# Reshaping a minibinder for a bacterial DUF1080 protein

The starting design was a 71-residue minibinder with three helices, resting against a loop-rich surface of a bacterial DUF1080 domain-containing protein.

Target sequence: MGRAAGTPVPLAPVDRLELVNVRAAAVRYEGKAAIRLTEDSSKPQTPDMPLLAILAGPEVSDGSIELFVAGRLPEGASAGARGFVGLAFHVQEGGGRYQVLYLRPTNARAEDQLRRNHTTQYQALPGYPWHRLRAEQPSMFESYVDLEAGRWTKLRIELKGNTARLYVNGHPQPALIVNDLKTPDRSGRLALWIGPETVGYFAGLRVEAGK

Starting binder: MTREEFERRARELKRRYGVKGKVSPDVKFTYLMFAGGDEDDLPGASPEEELRIIIELFEERLERRARARRR

The two are predicted to dock like this:
Amino acid sequence: MGRAAGTPVPLAPVDRLELVNVRAAAVRYEGKAAIRLTEDSSKPQTPDMPLLAILAGPEVSDGSIELFVAGRLPEGASAGARGFVGLAFHVQEGGGRYQVLYLRPTNARAEDQLRRNHTTQYQALPGYPWHRLRAEQPSMFESYVDLEAGRWTKLRIELKGNTARLYVNGHPQPALIVNDLKTPDRSGRLALWIGPETVGYFAGLRVEAGK
Amino acid sequence: MTREEFERRARELKRRYGVKGKVSPDVKFTYLMFAGGDEDDLPGASPEEELRIIIELFEERLERRARARRR
């Protein structure tokens, strides 16, 4: 296992990103040059709509992806909002199909133990949302890790064949192992991803493609 | 709230706020996900109360989006 010191992939300028139902802005956040994503309320609403900023490249099959993410709640968000923020991979044209490893930051330090258990998560959309995965294979696609909402969390995602591993904040052991990636896609673009009720920040993307 | 009442109310809200697209086979989870919710929002709820919570979350979400759009 080599360290995940891939090649920097610029996130700015924002006009190089393919935006799907989101707005993007280049900002400074908590000491880093970052991209801020928010939901674009001017877009038509659809159930299960993707919220993505798709990178022009590189396309990735196997490899290592490293970035910093931070998720916080917009003004007026519900008390139960999660601050969903993550990295989508094997993204197909237009964001019509993708897999994502993401965080629910407000779960990490919640007093409700069930919420804490759902701090990291995997889904493959549209076919395998969290509730299907939880019903069919309970406890296999989500886990606990400590982090703070609104602060930077470092993610490292290792993709190899049908397996993904998520590492958080430089820990040598993975926070989540997905041994059964749910779509047949074996390559695609990367995207910055948010869920509903989220202001997401992204910085420091590095990619080591191919192994 | 019965399943039928939920579905009728969901259709009314979709029409009012211009929501497009097909409803998935698992209708309640589709609306819960759209609202940004999780089963964690429903602990101890009876089936009837569960649907009422979900439709309220869905409506609140639609109202927040509509307010943001008016800017």

Every structure and outcome here comes from computation, not measurement.

On the binder's second helix, Phe29 and Met33 leaned against target Trp130 and His131, while Thr30 and Phe34 met the target loop around Pro47. Binder Val19 and Lys20 held that same loop. An acidic binder loop, Asp38 through Asp41, faced target Arg82, Arg104, Arg115 and Arg134. Along the third helix the charges were reversed, with binder Arg61, Arg64 and Arg65 reaching target Glu39 and Glu197.

Each design below made two replacements in the running best, initially this starting binder.

## Valine 19 to serine, arginine 65 to asparagine

Val19 rested on target Gln45 and Pro47, while Arg65 paired with target Glu39 and hydrogen-bonded to the Lys43 backbone. Predicted binding weakened sharply relative to the running best. No reliable binding arrangement emerged, possibly because serine offered less nonpolar surface and asparagine lacked arginine's charge and reach.

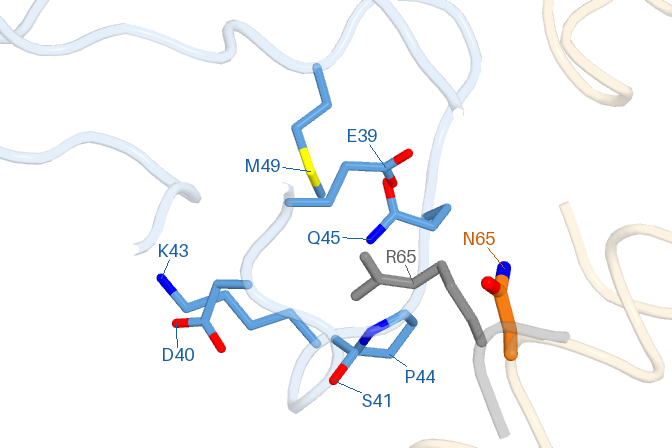
Arginine 65 (gray) to asparagine (orange), with target residues including Glu39, Lys43 and Gln45 in blue. The close-ups each come from a single predicted structure, whose polar contacts are dashed; some don't hold up in repeat predictions, and the text doesn't count them.

## Lysine 20 to asparagine, arginine 65 to tyrosine

Lys20 shared a backbone hydrogen bond with target Gln45, which binder Arg65 also touched. Introducing Asn20 and Tyr65 brought a steep decline in predicted binding. The binder could not be placed with confidence, and losing the salt bridge to target Glu39 may have contributed.

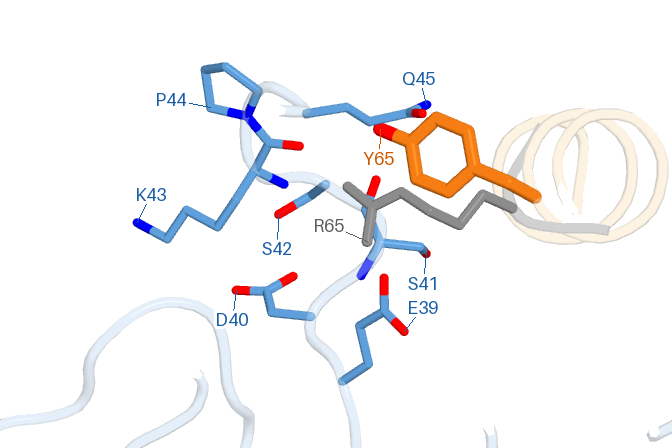
Arginine 65 to tyrosine, overlaid on the earlier pose beside target Glu39, Lys43 and Gln45.

## Threonine 30 to serine, aspartate 41 to glutamate

Thr30 touched target Pro47, and Asp41 paired with target Arg82. Carrying Ser30 and Glu41, the binder was predicted to bind far worse than the running best. Its position became uncertain, leaving no contacts to explain why such modest changes cost so much.

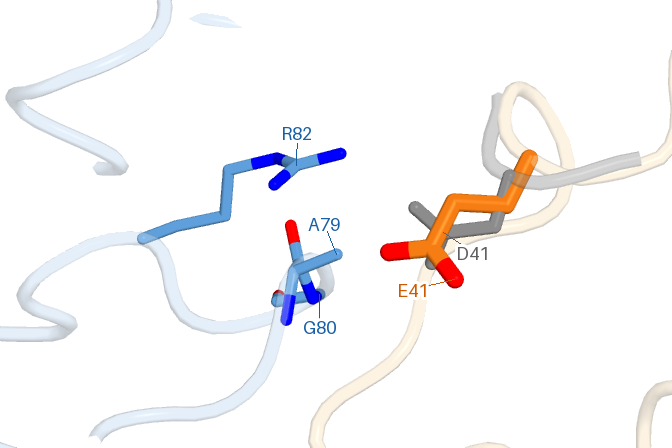
Aspartate 41 to glutamate, near target Ala79, Gly80 and Arg82.

## Arginine 61 to lysine, arginine 65 to lysine

Both arginines formed salt bridges with target Glu39, and Arg61 also reached target Glu197. The double-lysine variant, set against the running best, was a much weaker predicted binder. It had no dependable pose despite keeping its charge, suggesting that arginine's broad hydrogen-bonding tip mattered at one or both positions.

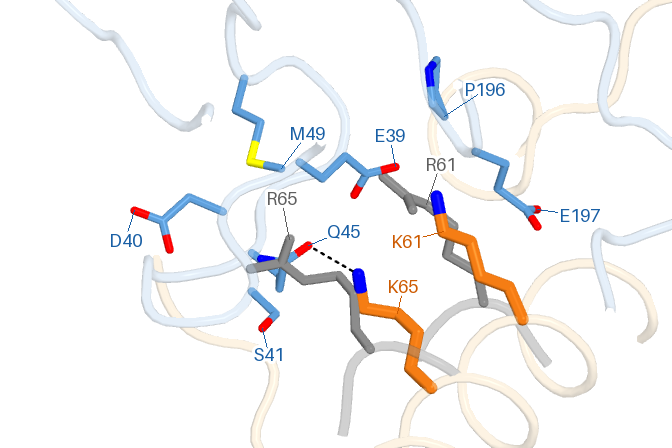
Arginines 61 and 65 to lysine, near target Glu39, Pro196 and Glu197.

## Valine 19 to arginine, phenylalanine 34 to tyrosine

Both original side chains lay against target Gln45 and Pro47. Modelled binding fell far below that of the running best. No convincing complex formed. A long, charged residue may have suited valine's place poorly, though the replacements were not tested separately.

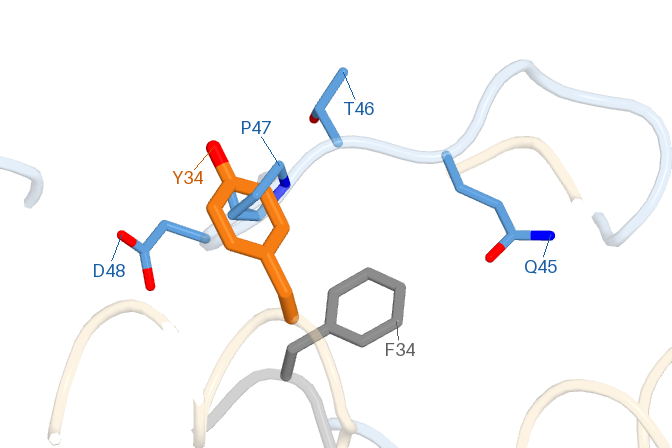
Phenylalanine 34 to tyrosine, overlaid on the earlier pose beside target Gln45 through Asp48.

## Lysine 22 to glycine, threonine 30 to glutamate

Lys22 grazed target Pro47, while Thr30 sat against it. Introducing Gly22 and Glu30 produced a decline in predicted binding. Neither new residue held a steady contact, although binder Arg65 gained a hydrogen bond to the target's Asp40 backbone. Glutamate may have been unwelcome near target Asp48, and glycine may have loosened the binder's loop.

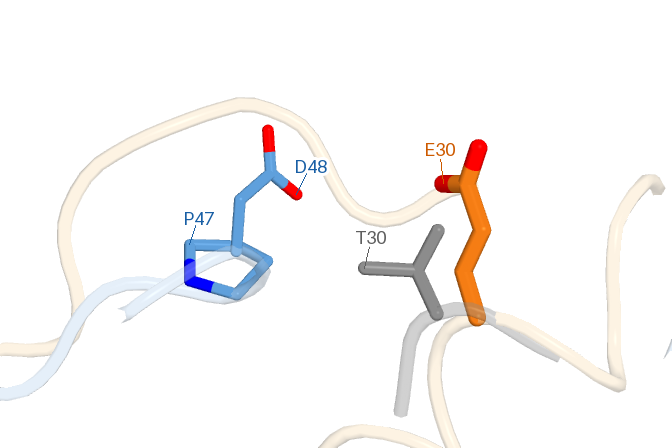
Threonine 30 to glutamate, near target Pro47 and Asp48.

## Lysine 20 to arginine, aspartate 26 to tryptophan

Lys20 held target Gln45 through its backbone, while Asp26 had no lasting target contact. With Arg20 and Trp26, the binder was expected to bind much worse than the running best. Its placement was unresolved, so the cause remained unclear.

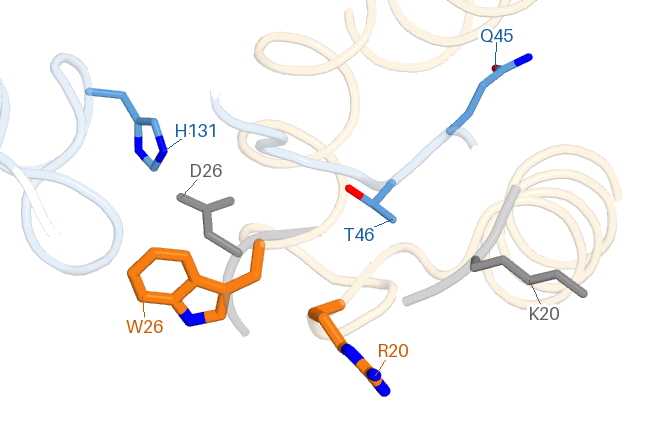
Lysine 20 to arginine and aspartate 26 to tryptophan, overlaid on the earlier pose with target Gln45, Thr46 and His131.

## Phenylalanine 29 to tyrosine, phenylalanine 34 to tyrosine

Phe29 lay against target Trp130 and His131, and Phe34 against target Gln45, Thr46 and Pro47. The double-tyrosine variant was a stronger predicted binder than the running best, and both replacements were carried forward.

Tyr29 kept the same partners, while Tyr34 now hydrogen-bonded to target Gln45 and still touched Thr46 and Pro47. Elsewhere, binder Asp40, Arg64 and Arg69 gained contacts with target Leu114, Ser78 and Ser41, respectively. Adding hydroxyls while preserving the rings plausibly suited this partly polar surface, though neither tyrosine could be credited alone.

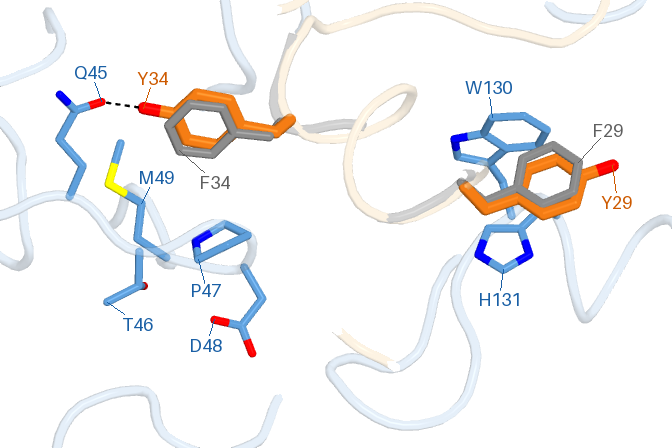
Phenylalanines 29 and 34 to tyrosine, with target Gln45, Pro47, Trp130 and His131.

## Methionine 33 to phenylalanine, alanine 68 to glutamate

Met33 touched target Pro129, Trp130 and His131, while Ala68 only brushed target Ser41. Computed binding weakened greatly relative to the running best. Without a trustworthy pose, the loss could not be traced to either replacement.

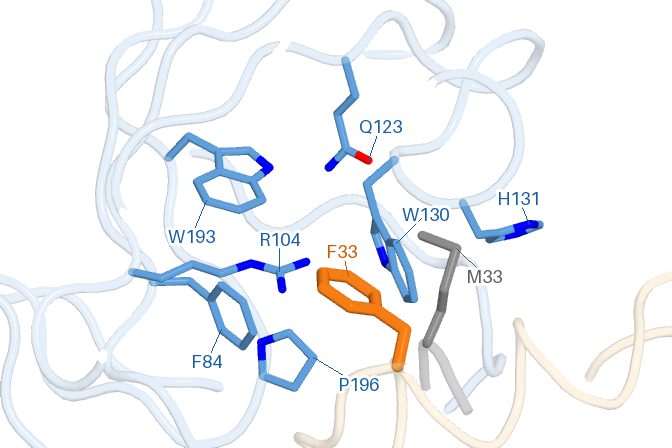
Methionine 33 to phenylalanine, near target Phe84, Trp130, Trp193 and Pro196.

## Isoleucine 53 to lysine, alanine 68 to glutamate

Ile53 made no steady target contact, and Ala68 skimmed target Ser41. Introducing Lys53 and Glu68 lowered predicted binding. Neither gained a partner. Binder Tyr34 added packing against target Gln45, but binder Leu32 lost target Trp130. Glu68 might have been repelled by nearby target Glu39, or Lys53 might have disturbed the binder's own packing.

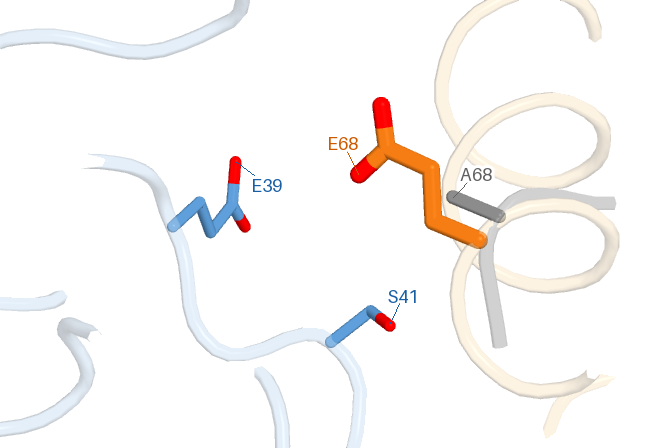
Alanine 68 to glutamate, near target Glu39 and Ser41.

## Arginine 8 to alanine, aspartate 38 to glutamate

Arg8 had no regular target partner, whereas Asp38 bridged target Arg104 and Arg134 and touched Trp130. Carrying Ala8 and Glu38, the binder was predicted to bind far worse than the running best.

Glu38 retained only target Arg104. Binder Glu39 also lost its salt bridge to target Arg134, and binder Tyr29 slipped off target Trp130. The longer side chain probably put the acidic loop out of alignment, although Ala8 could have contributed.

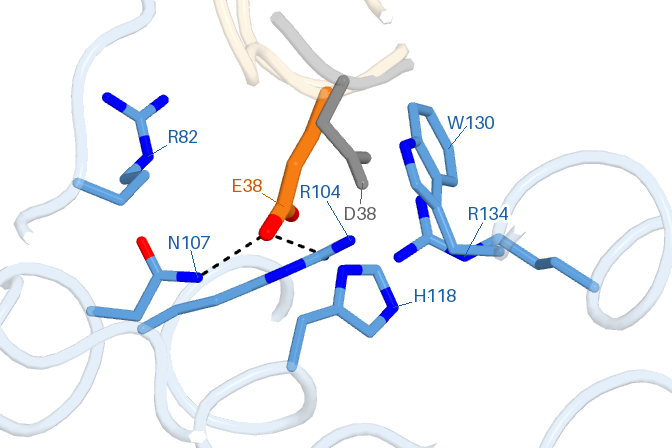
Aspartate 38 to glutamate, near target Arg104, Trp130 and Arg134.

## Arginine 3 to aspartate, methionine 33 to phenylalanine

Arg3 made no stable target contact, and Met33 lay along target Pro129, Trp130 and His131. Set against the running best, this variant was a stronger binder in the prediction, and both replacements were kept.

Phe33 nestled among target Phe84, Trp130, Trp193 and Pro196, while Asp3 had no steady partner. Binder Tyr31 and Phe58 gained target Pro47, and binder Thr30 gained target Asp48, although some packing elsewhere was lost. A ring meeting an aromatic pocket was the likeliest explanation. Still, Phe33 had fared badly alongside Glu68, so its context mattered, and Asp3 may have helped.

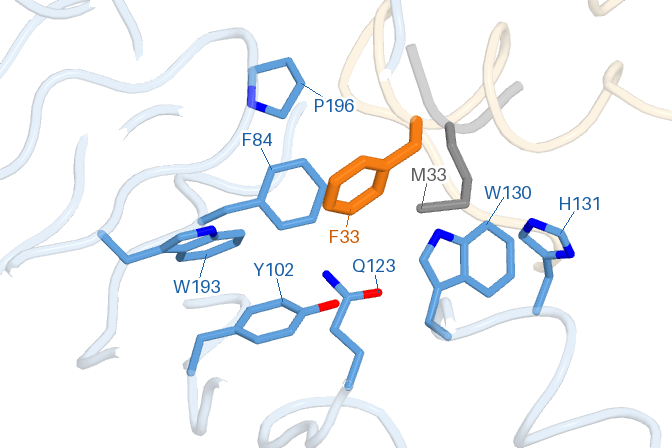
Methionine 33 to phenylalanine, with target Phe84, Tyr102, Trp130, Trp193 and Pro196.

## Serine 24 to threonine, isoleucine 53 to lysine

Neither original residue consistently touched the target. Predicted binding dropped steeply relative to the running best. The new residues also stayed off the target, but binder Asp38 traded its packing on target Trp130 for a salt bridge to Arg82. Binder Phe58 lost target Pro47, and binder Arg64 lost its hydrogen bond to target Gly76. These shifts suggested an indirect effect through the binder's shape.

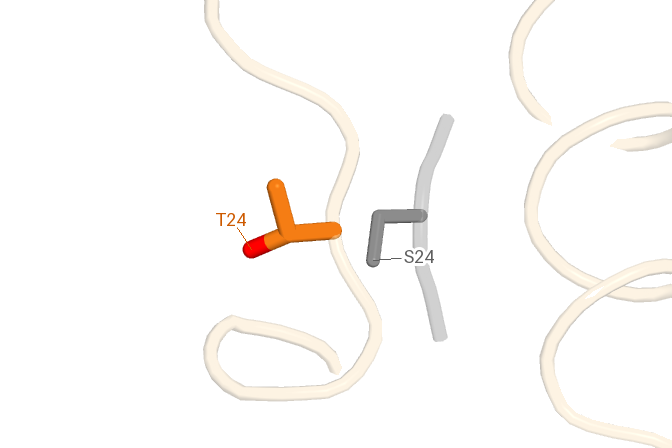
Serine 24 to threonine, with no target residue close enough to show.

## Alanine 10 to leucine, serine 24 to threonine

Ala10, in the first helix, and Ser24, in a loop, both lacked steady target contacts. Introducing Leu10 and Thr24 gave a decline in modelled binding. Neither engaged the target. Binder Arg61 gained a hydrogen bond to target Gln45, while binder Phe58 again lost target Pro47. The contacts offered no clear explanation.

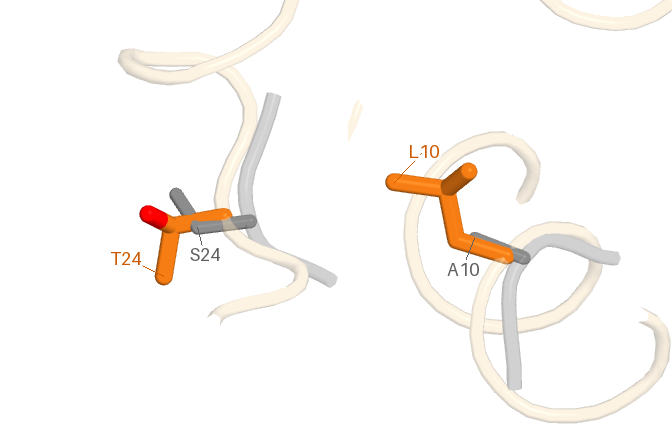
Alanine 10 to leucine and serine 24 to threonine, with no target residue near enough to draw.

## Glycine 36 to asparagine, arginine 69 to phenylalanine

Gly36 lightly brushed target residues including Arg82, Phe84 and Pro196, while Arg69 hydrogen-bonded to the target's Ser41 backbone. With Asn36 and Phe69, the binder was expected to bind far worse than the running best. It found no reliable placement. Asparagine may have crowded a tight turn, and phenylalanine's side chain could offer no hydrogen bond.

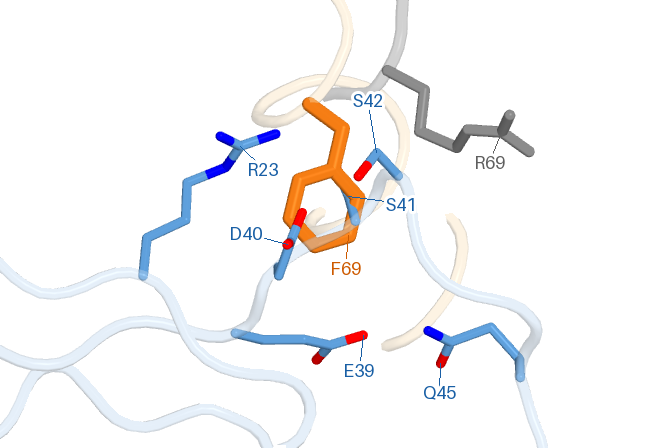
Arginine 69 to phenylalanine, overlaid on the earlier pose near target Asp40, Ser41 and Ser42.

## Aspartate 41 to asparagine, arginine 65 to phenylalanine

Asp41 paired with target Arg82, and Arg65 by now hydrogen-bonded to the target backbone at Ser41 and Lys43. This variant was a much weaker predicted binder than the running best.

Asn41 made a hydrogen bond in place of the salt bridge. Phe65 lay against target Glu39, Ser41 and Gln45 without the backbone bonds, although binder Arg69 picked up the one to target Lys43. Giving up charged groups at these polar sites probably contributed to the loss.

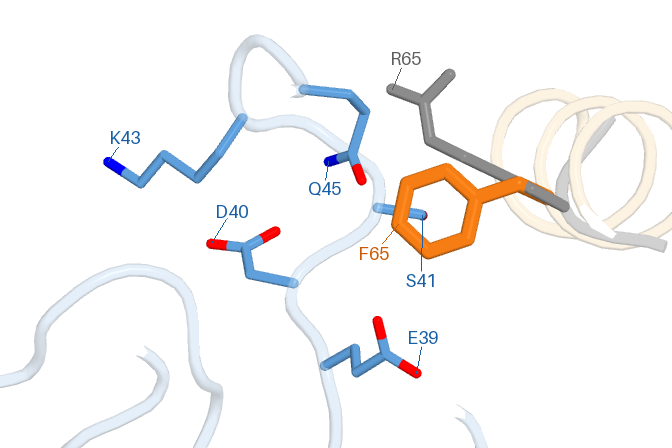
Arginine 65 to phenylalanine, near target Glu39, Ser41, Lys43 and Gln45.

## Phenylalanine 33 to tyrosine, arginine 64 to methionine

Phe33 occupied the aromatic pocket, while Arg64 paired with target Glu197 and hydrogen-bonded to the Gly76 backbone. Predicted binding weakened severely relative to the running best.

Tyr33 kept target Trp130 and Pro196 but lost Phe84 and Trp193. Met64 rested on target Gly76 through Ser78 without arginine's polar bonds. A hydroxyl ill-suited to the pocket, the missing salt bridge, or both could have been responsible.

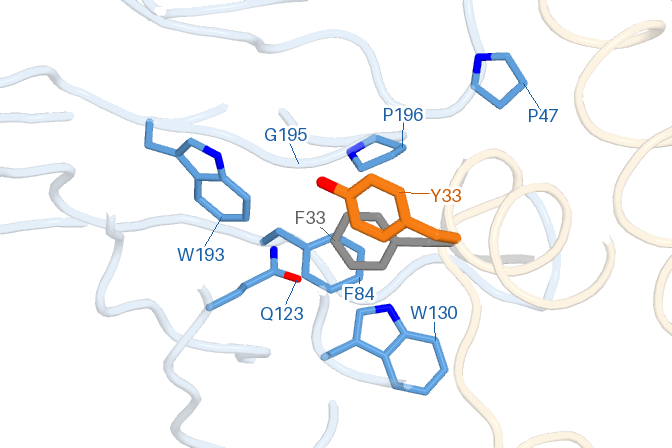
Phenylalanine 33 to tyrosine, near target Phe84, Trp130, Trp193 and Pro196.

## What this target wants from a binder

The best design overall combined arginine 3 to aspartate, phenylalanine 29 to tyrosine, methionine 33 to phenylalanine and phenylalanine 34 to tyrosine. It was predicted to bind far better than the start, with a confidently modelled interface.

Final binder: MTDEEFERRARELKRRYGVKGKVSPDVKYTYLFYAGGDEDDLPGASPEEELRIIIELFEERLERRARARRR

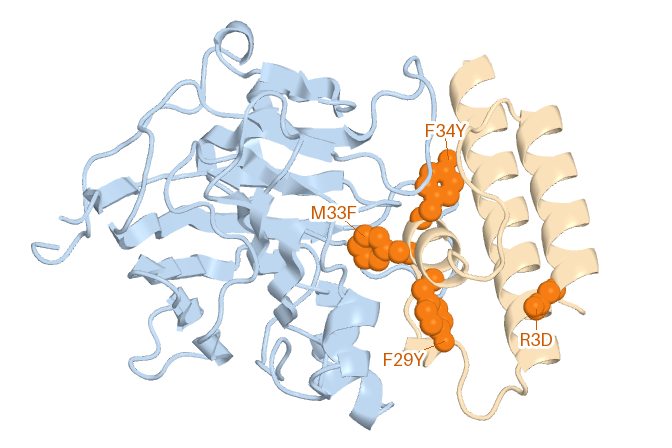
The final complex, with the target in pale blue, the binder in pale orange and the changed side chains as orange spheres.

The predictions favored an aromatic second helix on the binder: phenylalanine at 33 for the target's Phe84, Trp130, Trp193 and Pro196 pocket, tyrosine at 29 against target Trp130 and His131, and tyrosine at 34 bonding to target Gln45. Binder Val19, Thr30, Tyr31 and Phe58 supplied packing around target Pro47, with the backbone of binder residue 20 securing that loop.

Around this center, they favored complementary charges of the proper reach. The binder's acidic loop, especially aspartates 38 and 41, met the target's arginines. Binder arginines 61 and 64 answered target Glu39 and Glu197, while arginines 65 and 69 held the target backbone around Ser41.

Because replacements came in pairs, the cautions are tentative. The predictions argued against lengthening those aspartates, replacing those arginines, enlarging binder Gly36 or adding a hydroxyl at 33. They also disfavored designs with glutamate at 30 or 68, threonine at 24 or lysine at 53, so even binder positions without a steady target contact deserve care.